# Editing an antibody Fv against SepF

Target, cell division protein SepF from Gloeothece: MRATQSELSVFYLSHLEEVTEVIDILRERQTVIVNLEQLNLAKTQRVIDWISGCTQAIDGQIIWLGERSFMFAPCTVKVIADESKRSYISPRVKVS

Starting Fv, numbered sequentially along each chain: VH: QVQLVQSGAEVKKPGASVKVSCKASGYTFTRYVMHWVRQAPGQGLEWMGETLLSLDLSTYNEKFKGKATMTRDTSTSTAYMELSSLRSEDTAVYYCTIRSYRDGDVLYWGQGTLVTVSS VL: DIVMTQTPLSLSVTPGQPASISCRSSQSLDDSVDSNNLEWYLQKPGQSPKLLIYKVSNLESGVPDRFSGSGSGTDFTLKISRVEAEDVGVYYCFQSFNSINTFGQGTKLEIK

Predicted structure:
Amino acid sequence: MRATQSELSVFYLSHLEEVTEVIDILRERQTVIVNLEQLNLAKTQRVIDWISGCTQAIDGQIIWLGERSFMFAPCTVKVIADESKRSYISPRVKVS
Amino acid sequence: QVQLVQSGAEVKKPGASVKVSCKASGYTFTRYVMHWVRQAPGQGLEWMGETLLSLDLSTYNEKFKGKATMTRDTSTSTAYMELSSLRSEDTAVYYCTIRSYRDGDVLYWGQGTLVTVSS
Amino acid sequence: DIVMTQTPLSLSVTPGQPASISCRSSQSLDDSVDSNNLEWYLQKPGQSPKLLIYKVSNLESGVPDRFSGSGSGTDFTLKISRVEAEDVGVYYCFQSFNSINTFGQGTKLEIK
Repeated sequence: MRATQSELSVFYLSHLEEVTEVIDILRERQTVIVNLEQLNLAKTQRVIDWISGCTQAIDGQIIWLGERSFMFAPCTVKVIADESKRSYISPRVKVS
Repeated sequence: QVQLVQSGAEVKKPGASVKVSCKASGYTFTRYVMHWVRQAPGQGLEWMGETLLSLDLSTYNEKFKGKATMTRDTSTSTAYMELSSLRSEDTAVYYCTIRSYRDGDVLYWGQGTLVTVSS
Repeated sequence: DIVMTQTPLSLSVTPGQPASISCRSSQSLDDSVDSNNLEWYLQKPGQSPKLLIYKVSNLESGVPDRFSGSGSGTDFTLKISRVEAEDVGVYYCFQSFNSINTFGQGTKLEIK
């Protein structure tokens, strides 16, 4: 019997090669939070673009949590956020 | 072509503050990472920090935390670097430079801003 | 912070002779996904610095092919096969491996 366990993975990335593990979790339709503070800002933007592309491919949601932290969630997850602060998230924020 | 034009030379007394501007023209301002680099007279290049212009996120060299503040205004395509509590050791040329976060993009440097701190 | 150590700090070279500048990092700059962690810059007298080499060994557009870069791990080298008068200035290596970037101390090249 498959358990309907909710899982949330949190990554503190220090190398770009770790991004493939994040993508694998997203492909399994699980939510991830990624912290990028250990990367320089050029690599930070590259990682955001990379994971965002994968997230869009599965019709998922991209939420900037502030600072160096980002949440990537599948479309089956209902994301509830303070409406006054949703402008931090690009127009790609999906709430379903 | 992207051009970076910095504000003019400044002469300041110890304890004052200075705000150097770096205006970008040409291409899209928010597609770059802005770096600030200083060079004291007769000395080498020293990396001060960077700003991801799209998200207004900055990382500072530890030496300049609490000393430098890097900001930007996307509506005027201008980045700023402010130094507080100036000392004579802060006399230097301050450069802004942009870097693409995508491979193959061109790198540009500002002309430099001389800040002189003297009593 | 990753310390970048250049040697020598000063060179005096007869025109037409080769030159070699070493840059050593305090930790490996290797990255299996992104090799754009080591650059070389030239600052000619009275000018802003200019990029010569990116990704360890790639020449920037407009840079003469007498310049070359090599290395991996902690050891990197800039070579000039035949030094010319226009090569005078200060050469810097630069690392962008992690969140804090650093320059080497610089190597001043002069014509003998």

All structures and binding outcomes here are computational estimates, and none has been measured.

## VH T59->L + VH Y101->L + VL D34->S

Would the Fv bind better or worse after these edits?

Prediction: Far worse. VL S34 cannot keep the salt bridge to target R46, and target R68 loses its hydrogen bonds with VH T59 and the VH S58 backbone. VH L101 still meets target A42 and Q45, so the lost polar contacts are the likelier cause.

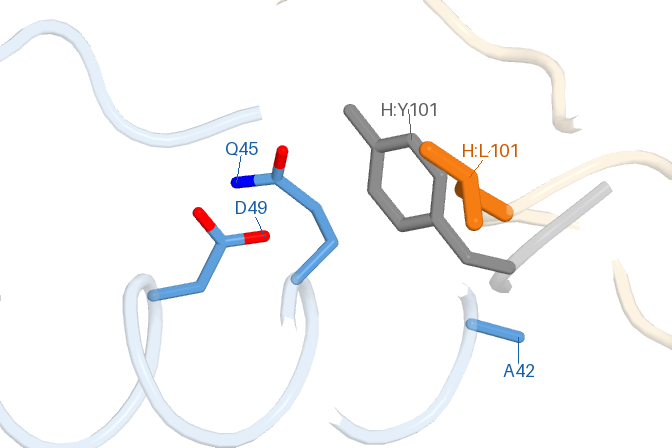
VH Y101->L near target A42, Q45 and D49, with the old side chain gray, the new orange and the target blue. In every panel, a dashed line is a polar contact in that particular model; only those that persist from model to model count as bonds in the text.

## VH S54->N + VH L57->F

What consequence does this pair have for binding?

Prediction: Binding becomes stronger. VH N54 retains serine's hydrogen bond to target Q45. VH L57 lies against target W64, E67 and R68, while phenylalanine gives up E67 and adds L41, T44 and F70. The broader ring probably fills this largely hydrophobic patch better, though neither edit is tested alone. This variant becomes the parent sequence.

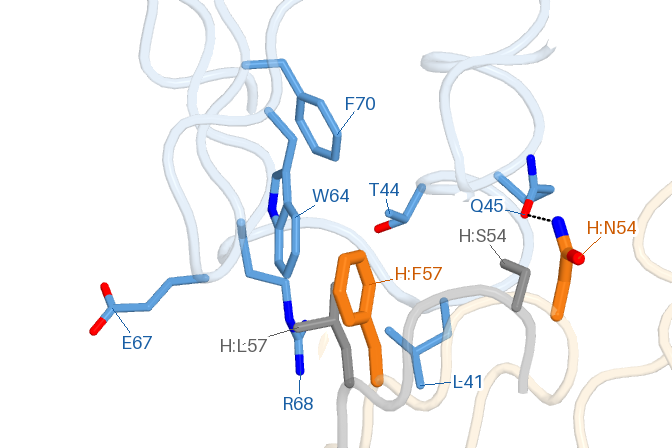
VH S54->N + VH L57->F among target L41, T44, Q45, W64, R68 and F70.

## VH S58->V + VH G104->S + VH L107->N

Is this variant expected to improve on the parent sequence?

Prediction: Yes, an improvement. VH V58 keeps the backbone hydrogen bond to target R68, and the two CDR-H3 positions make no stable target contact before or after. VH Y101 and VL D34 gain packing against target R46, suggesting an indirect effect that the contacts cannot assign to one edit. All three enter the parent sequence.

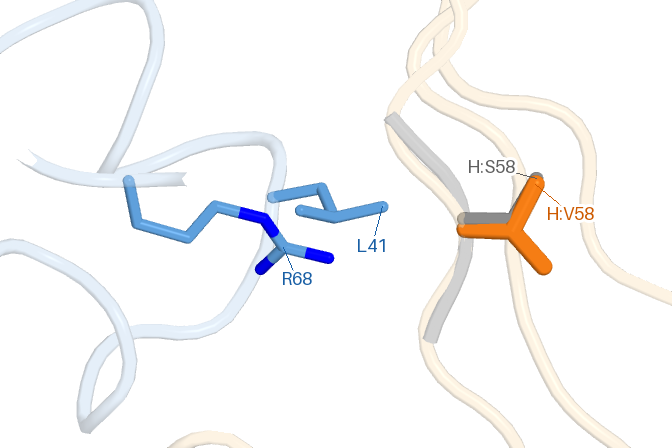
VH S58->V beside target L41 and R68.

## VH D103->Y + VL S99->A + VL N101->S

Is this combination an upgrade?

Prediction: No, more of a sidegrade, and it is not kept. Like serine, VL A99 rests against target Q38 and bonds to it backbone to backbone, which requires no hydroxyl. VL S101 loses only a glancing contact with target N40, and VH 103 stays out of the interface.

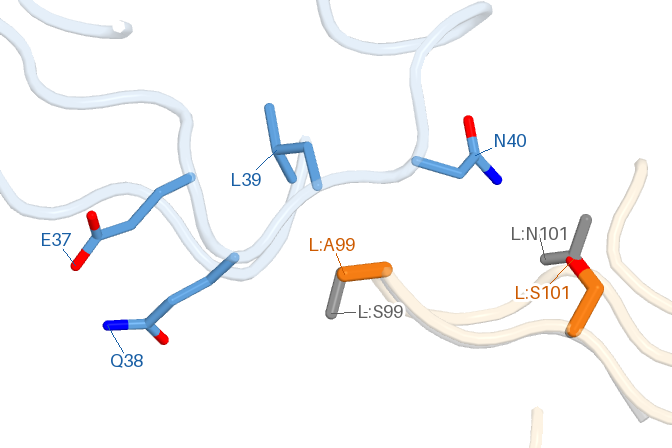
VL S99->A + VL N101->S along target E37, Q38, L39 and N40.

## VH R102->Q + VH D103->Y + VL V33->L

Would the Fv bind SepF more tightly or less tightly after these three edits?

Prediction: Neither, it should be similar, so the parent sequence stands. VL L33 covers target L16, E17 and W50 just as valine does, and either aliphatic side chain seems adequate. VH R102 only grazes target D49, and neither new VH residue engages SepF.

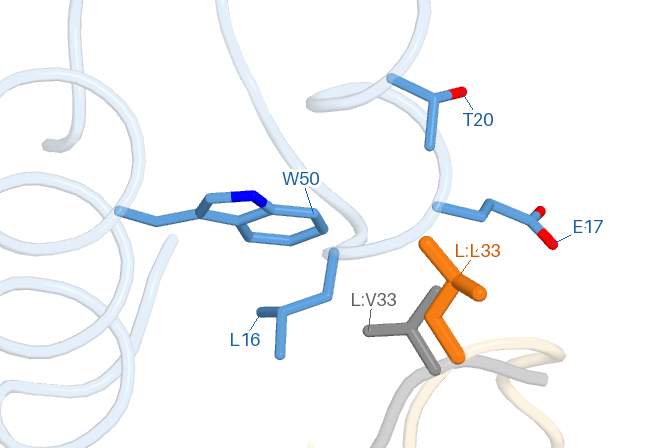
VL V33->L with target L16, E17, T20 and W50.

## VH F57->H + VL N37->V + VL S99->P

What do these edits do to binding?

Prediction: It becomes much weaker. The variant cannot be placed reliably on SepF, so its contacts are unknown. Judging from the parent sequence, histidine brings polarity to the patch around target L41 and F70, valine cannot reproduce the hydrogen bond to target K43, and proline may disturb backbone pairing with target Q38.

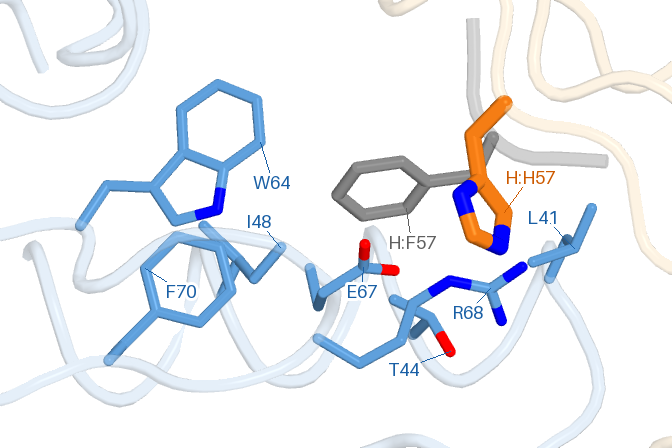
VH F57->H, overlaid on the parent sequence's pose, with target L41, T44, W64, R68 and F70.

## VH N54->R + VH L55->I + VL S96->G

Does this variant improve on the parent sequence?

Prediction: No, a large step backward. VH R54 loses asparagine's hydrogen bond to target Q45 and merely brushes the surface. VH 55 remains marginal, and VL G96 preserves the backbone bond to target N40. The likeliest explanation is that arginine is too long for a site that suits serine or asparagine.

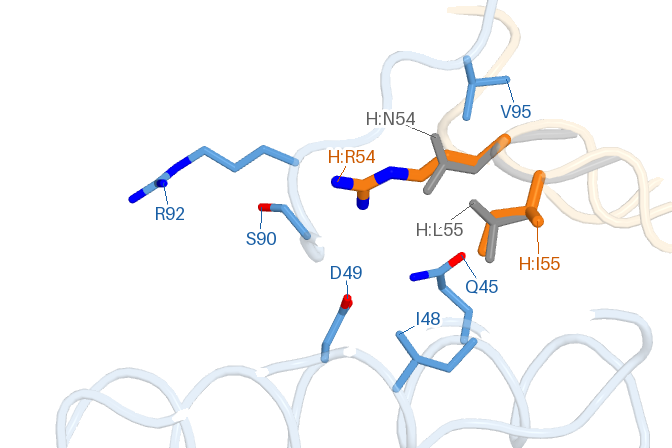
VH N54->R + VH L55->I near target Q45, I48, D49 and V95.

## VH F57->L + VH Y101->N + VL D31->Y

Is this set of edits an upgrade?

Prediction: No, a downgrade. Returning VH 57 to leucine gives up target L41, T44 and F70, while VH N101 keeps target Q45 but loses A42 and R46. VL Y31 trades a hydrogen bond to the target L16 backbone for packing against H15 and E17. Removing a negative charge near target E17 apparently cannot offset these losses.

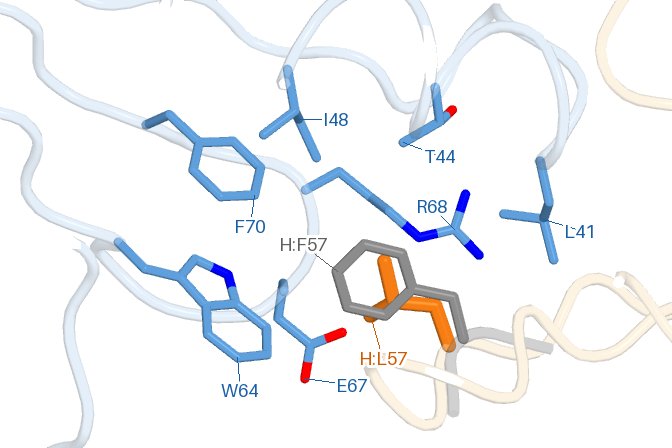
VH F57->L among target L41, T44, W64, E67, R68 and F70.

## VH L52->T + VH L55->Y + VL N37->Y

Would the Fv hold SepF better or worse with these edits?

Prediction: Much worse, apparently. VH T52 still meets target L41 and Q45, and VH Y55 now leans on Q45 too. However, VL Y37 loses the hydrogen bond to target K43, and VL S99 loses its backbone bond to target Q38. These losses may outweigh new polar contacts elsewhere with target D49 and K43.

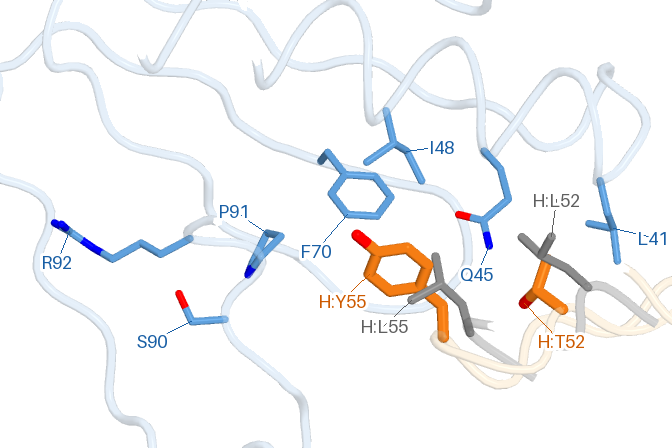
VH L52->T + VH L55->Y near target L41, Q45, I48 and F70.

## VH F57->N + VL F97->N + VL S99->Q

How does binding respond to these three amides?

Prediction: It weakens greatly. VH N57 hydrogen-bonds to target R68 but leaves the hydrophobic patch, and VL N97 no longer covers target H15. VL Q99 bonds to the backbone of target E37 instead of Q38. The new hydrogen bonds seem poor compensation for the packing of two aromatic rings.

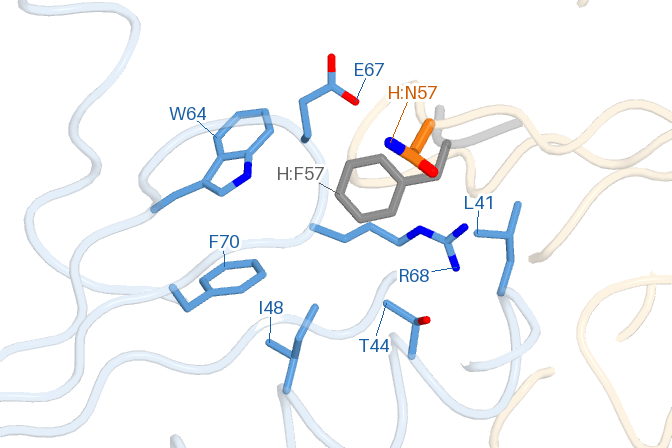
VH F57->N with target L41, T44, W64, R68 and F70.

## VH V58->W + VL N37->W

Is this variant predicted to surpass the parent sequence?

Prediction: No, it falls far behind. VH W58 retains the backbone bond to target R68. VL W37 lies against target A42 and K43 but loses the K43 hydrogen bond, and VL D34 stops packing against target R46. Every variant replacing VL N37 fares badly, which suggests a need for a compact polar residue, though other edits always accompany the change.

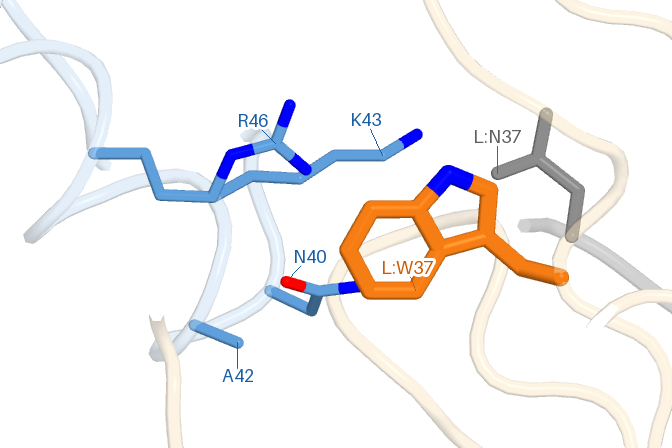
VL N37->W beside target N40, A42, K43 and R46.

## VH S100->H + VL S32->P

Does this pair amount to an upgrade?

Prediction: No, a sidegrade, leaving the parent sequence in place. VL P32 replaces serine's hydrogen bond to target E17 with packing, so that bond looks dispensable. VH 100 has no stable target contact either way, although neighboring VH Y101 gains a hydrogen bond to target D49.

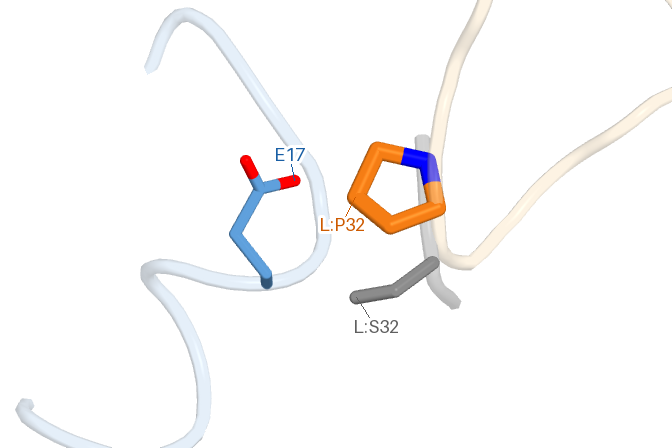
VL S32->P next to target E17.

## VH L52->D + VL S32->P + VL V33->L

Would binding be better or worse in this variant?

Prediction: Far worse. Both VL edits appear in earlier neutral variants, which points toward VH D52 without isolating it. Aspartate keeps leucine's partners, target L41 and Q45, and hydrogen-bonds to Q45, but VH N54 loses its own bond there. Burying a charge beside hydrophobic target L41 is probably costly.

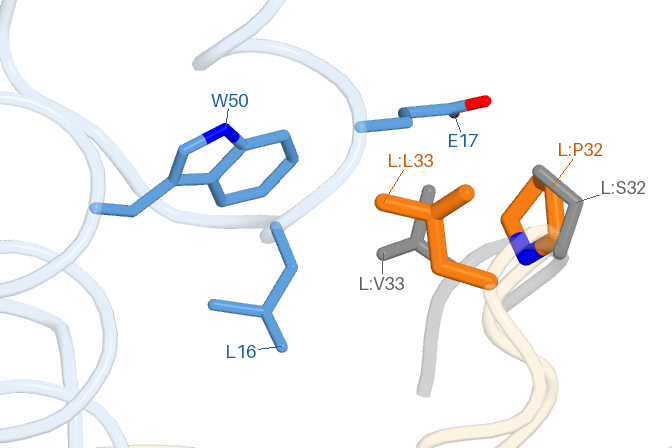
VL S32->P + VL V33->L with target L16, E17 and W50.

## VL N58->S + VL F97->Y

What effect do these two edits have on binding?

Prediction: Essentially none, and neither is kept. VL Y97 preserves ring packing against target H15 and the backbone bond to target K43, and adds a hydrogen bond to H15. Reduced packing nearby, at target L16 and W50, may cancel any gain. VL 58 stays outside the interface.

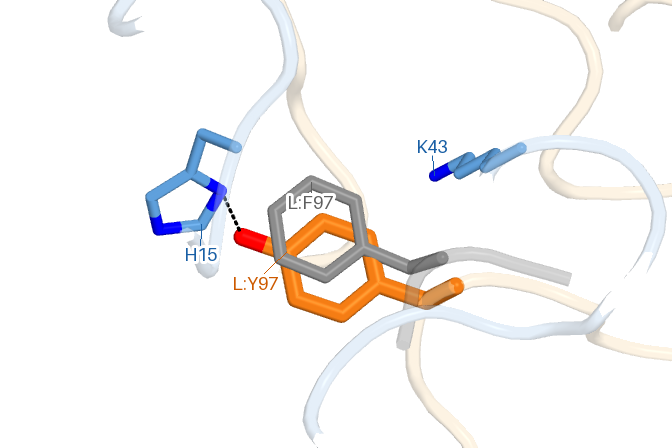
VL F97->Y beside target H15 and K43.

## VH N54->V + VH T59->V + VL F97->Y

Is this combination an improvement on the parent sequence?

Prediction: No, a major step backward. VL Y97 makes the same contacts as in the previous variant, so suspicion falls on the valines. Lacking polar side chains, they forfeit the hydrogen bonds to target Q45 and R68. The VH 58 backbone bond to R68 also disappears, as it does in the variant containing VH T59->L.

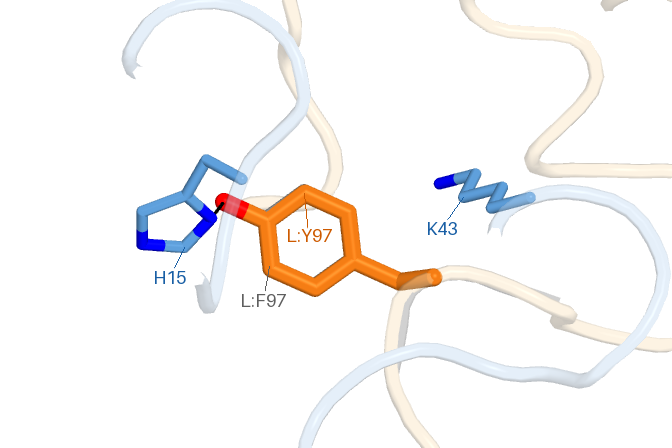
VL F97->Y with target H15 and K43.

## The resulting design

The best design carries VH S54->N + VH L57->F + VH S58->V + VH G104->S + VH L107->N. It is predicted to bind far better than the starting Fv, with moderate confidence in the modelled interface.

Final sequence: VH: QVQLVQSGAEVKKPGASVKVSCKASGYTFTRYVMHWVRQAPGQGLEWMGETLLNLDFVTYNEKFKGKATMTRDTSTSTAYMELSSLRSEDTAVYYCTIRSYRDSDVNYWGQGTLVTVSS VL: DIVMTQTPLSLSVTPGQPASISCRSSQSLDDSVDSNNLEWYLQKPGQSPKLLIYKVSNLESGVPDRFSGSGSGTDFTLKISRVEAEDVGVYYCFQSFNSINTFGQGTKLEIK

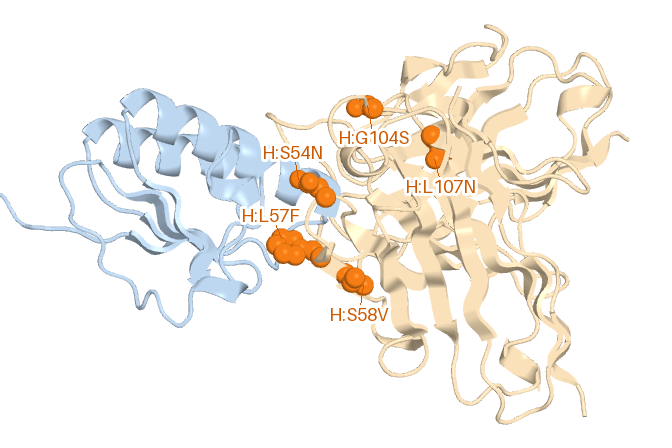
The whole complex, with SepF pale blue, the Fv pale orange and side chains that differ from the start as orange spheres.

The predictions favor a CDR-H2 that combines hydrophobic packing with short polar side chains. VH F57 covers the patch around target L41, W64 and F70, VH L52 adjoins L41, and VH N54 and T59 hydrogen-bond to target Q45 and R68. In CDR-H3, aromatic VH Y101 lies along the target helix at A42, Q45 and R46.

On VL, they favor acidic D34 opposite target R46, compact polar N37 at target K43, an aromatic residue at 97 against target H15, and a small residue at 99 pairing with the target Q38 backbone. VL 32 and 33 appear more tolerant.

Since the edits come in groups, lessons about single positions remain inferences. With that caution, the predictions argue against a negative charge at VH 52, smaller or more polar residues at VH 57, bulk at VL 37, and side chains that sacrifice the polar contacts of VH 54, VH 59, VL 34 or VL 37.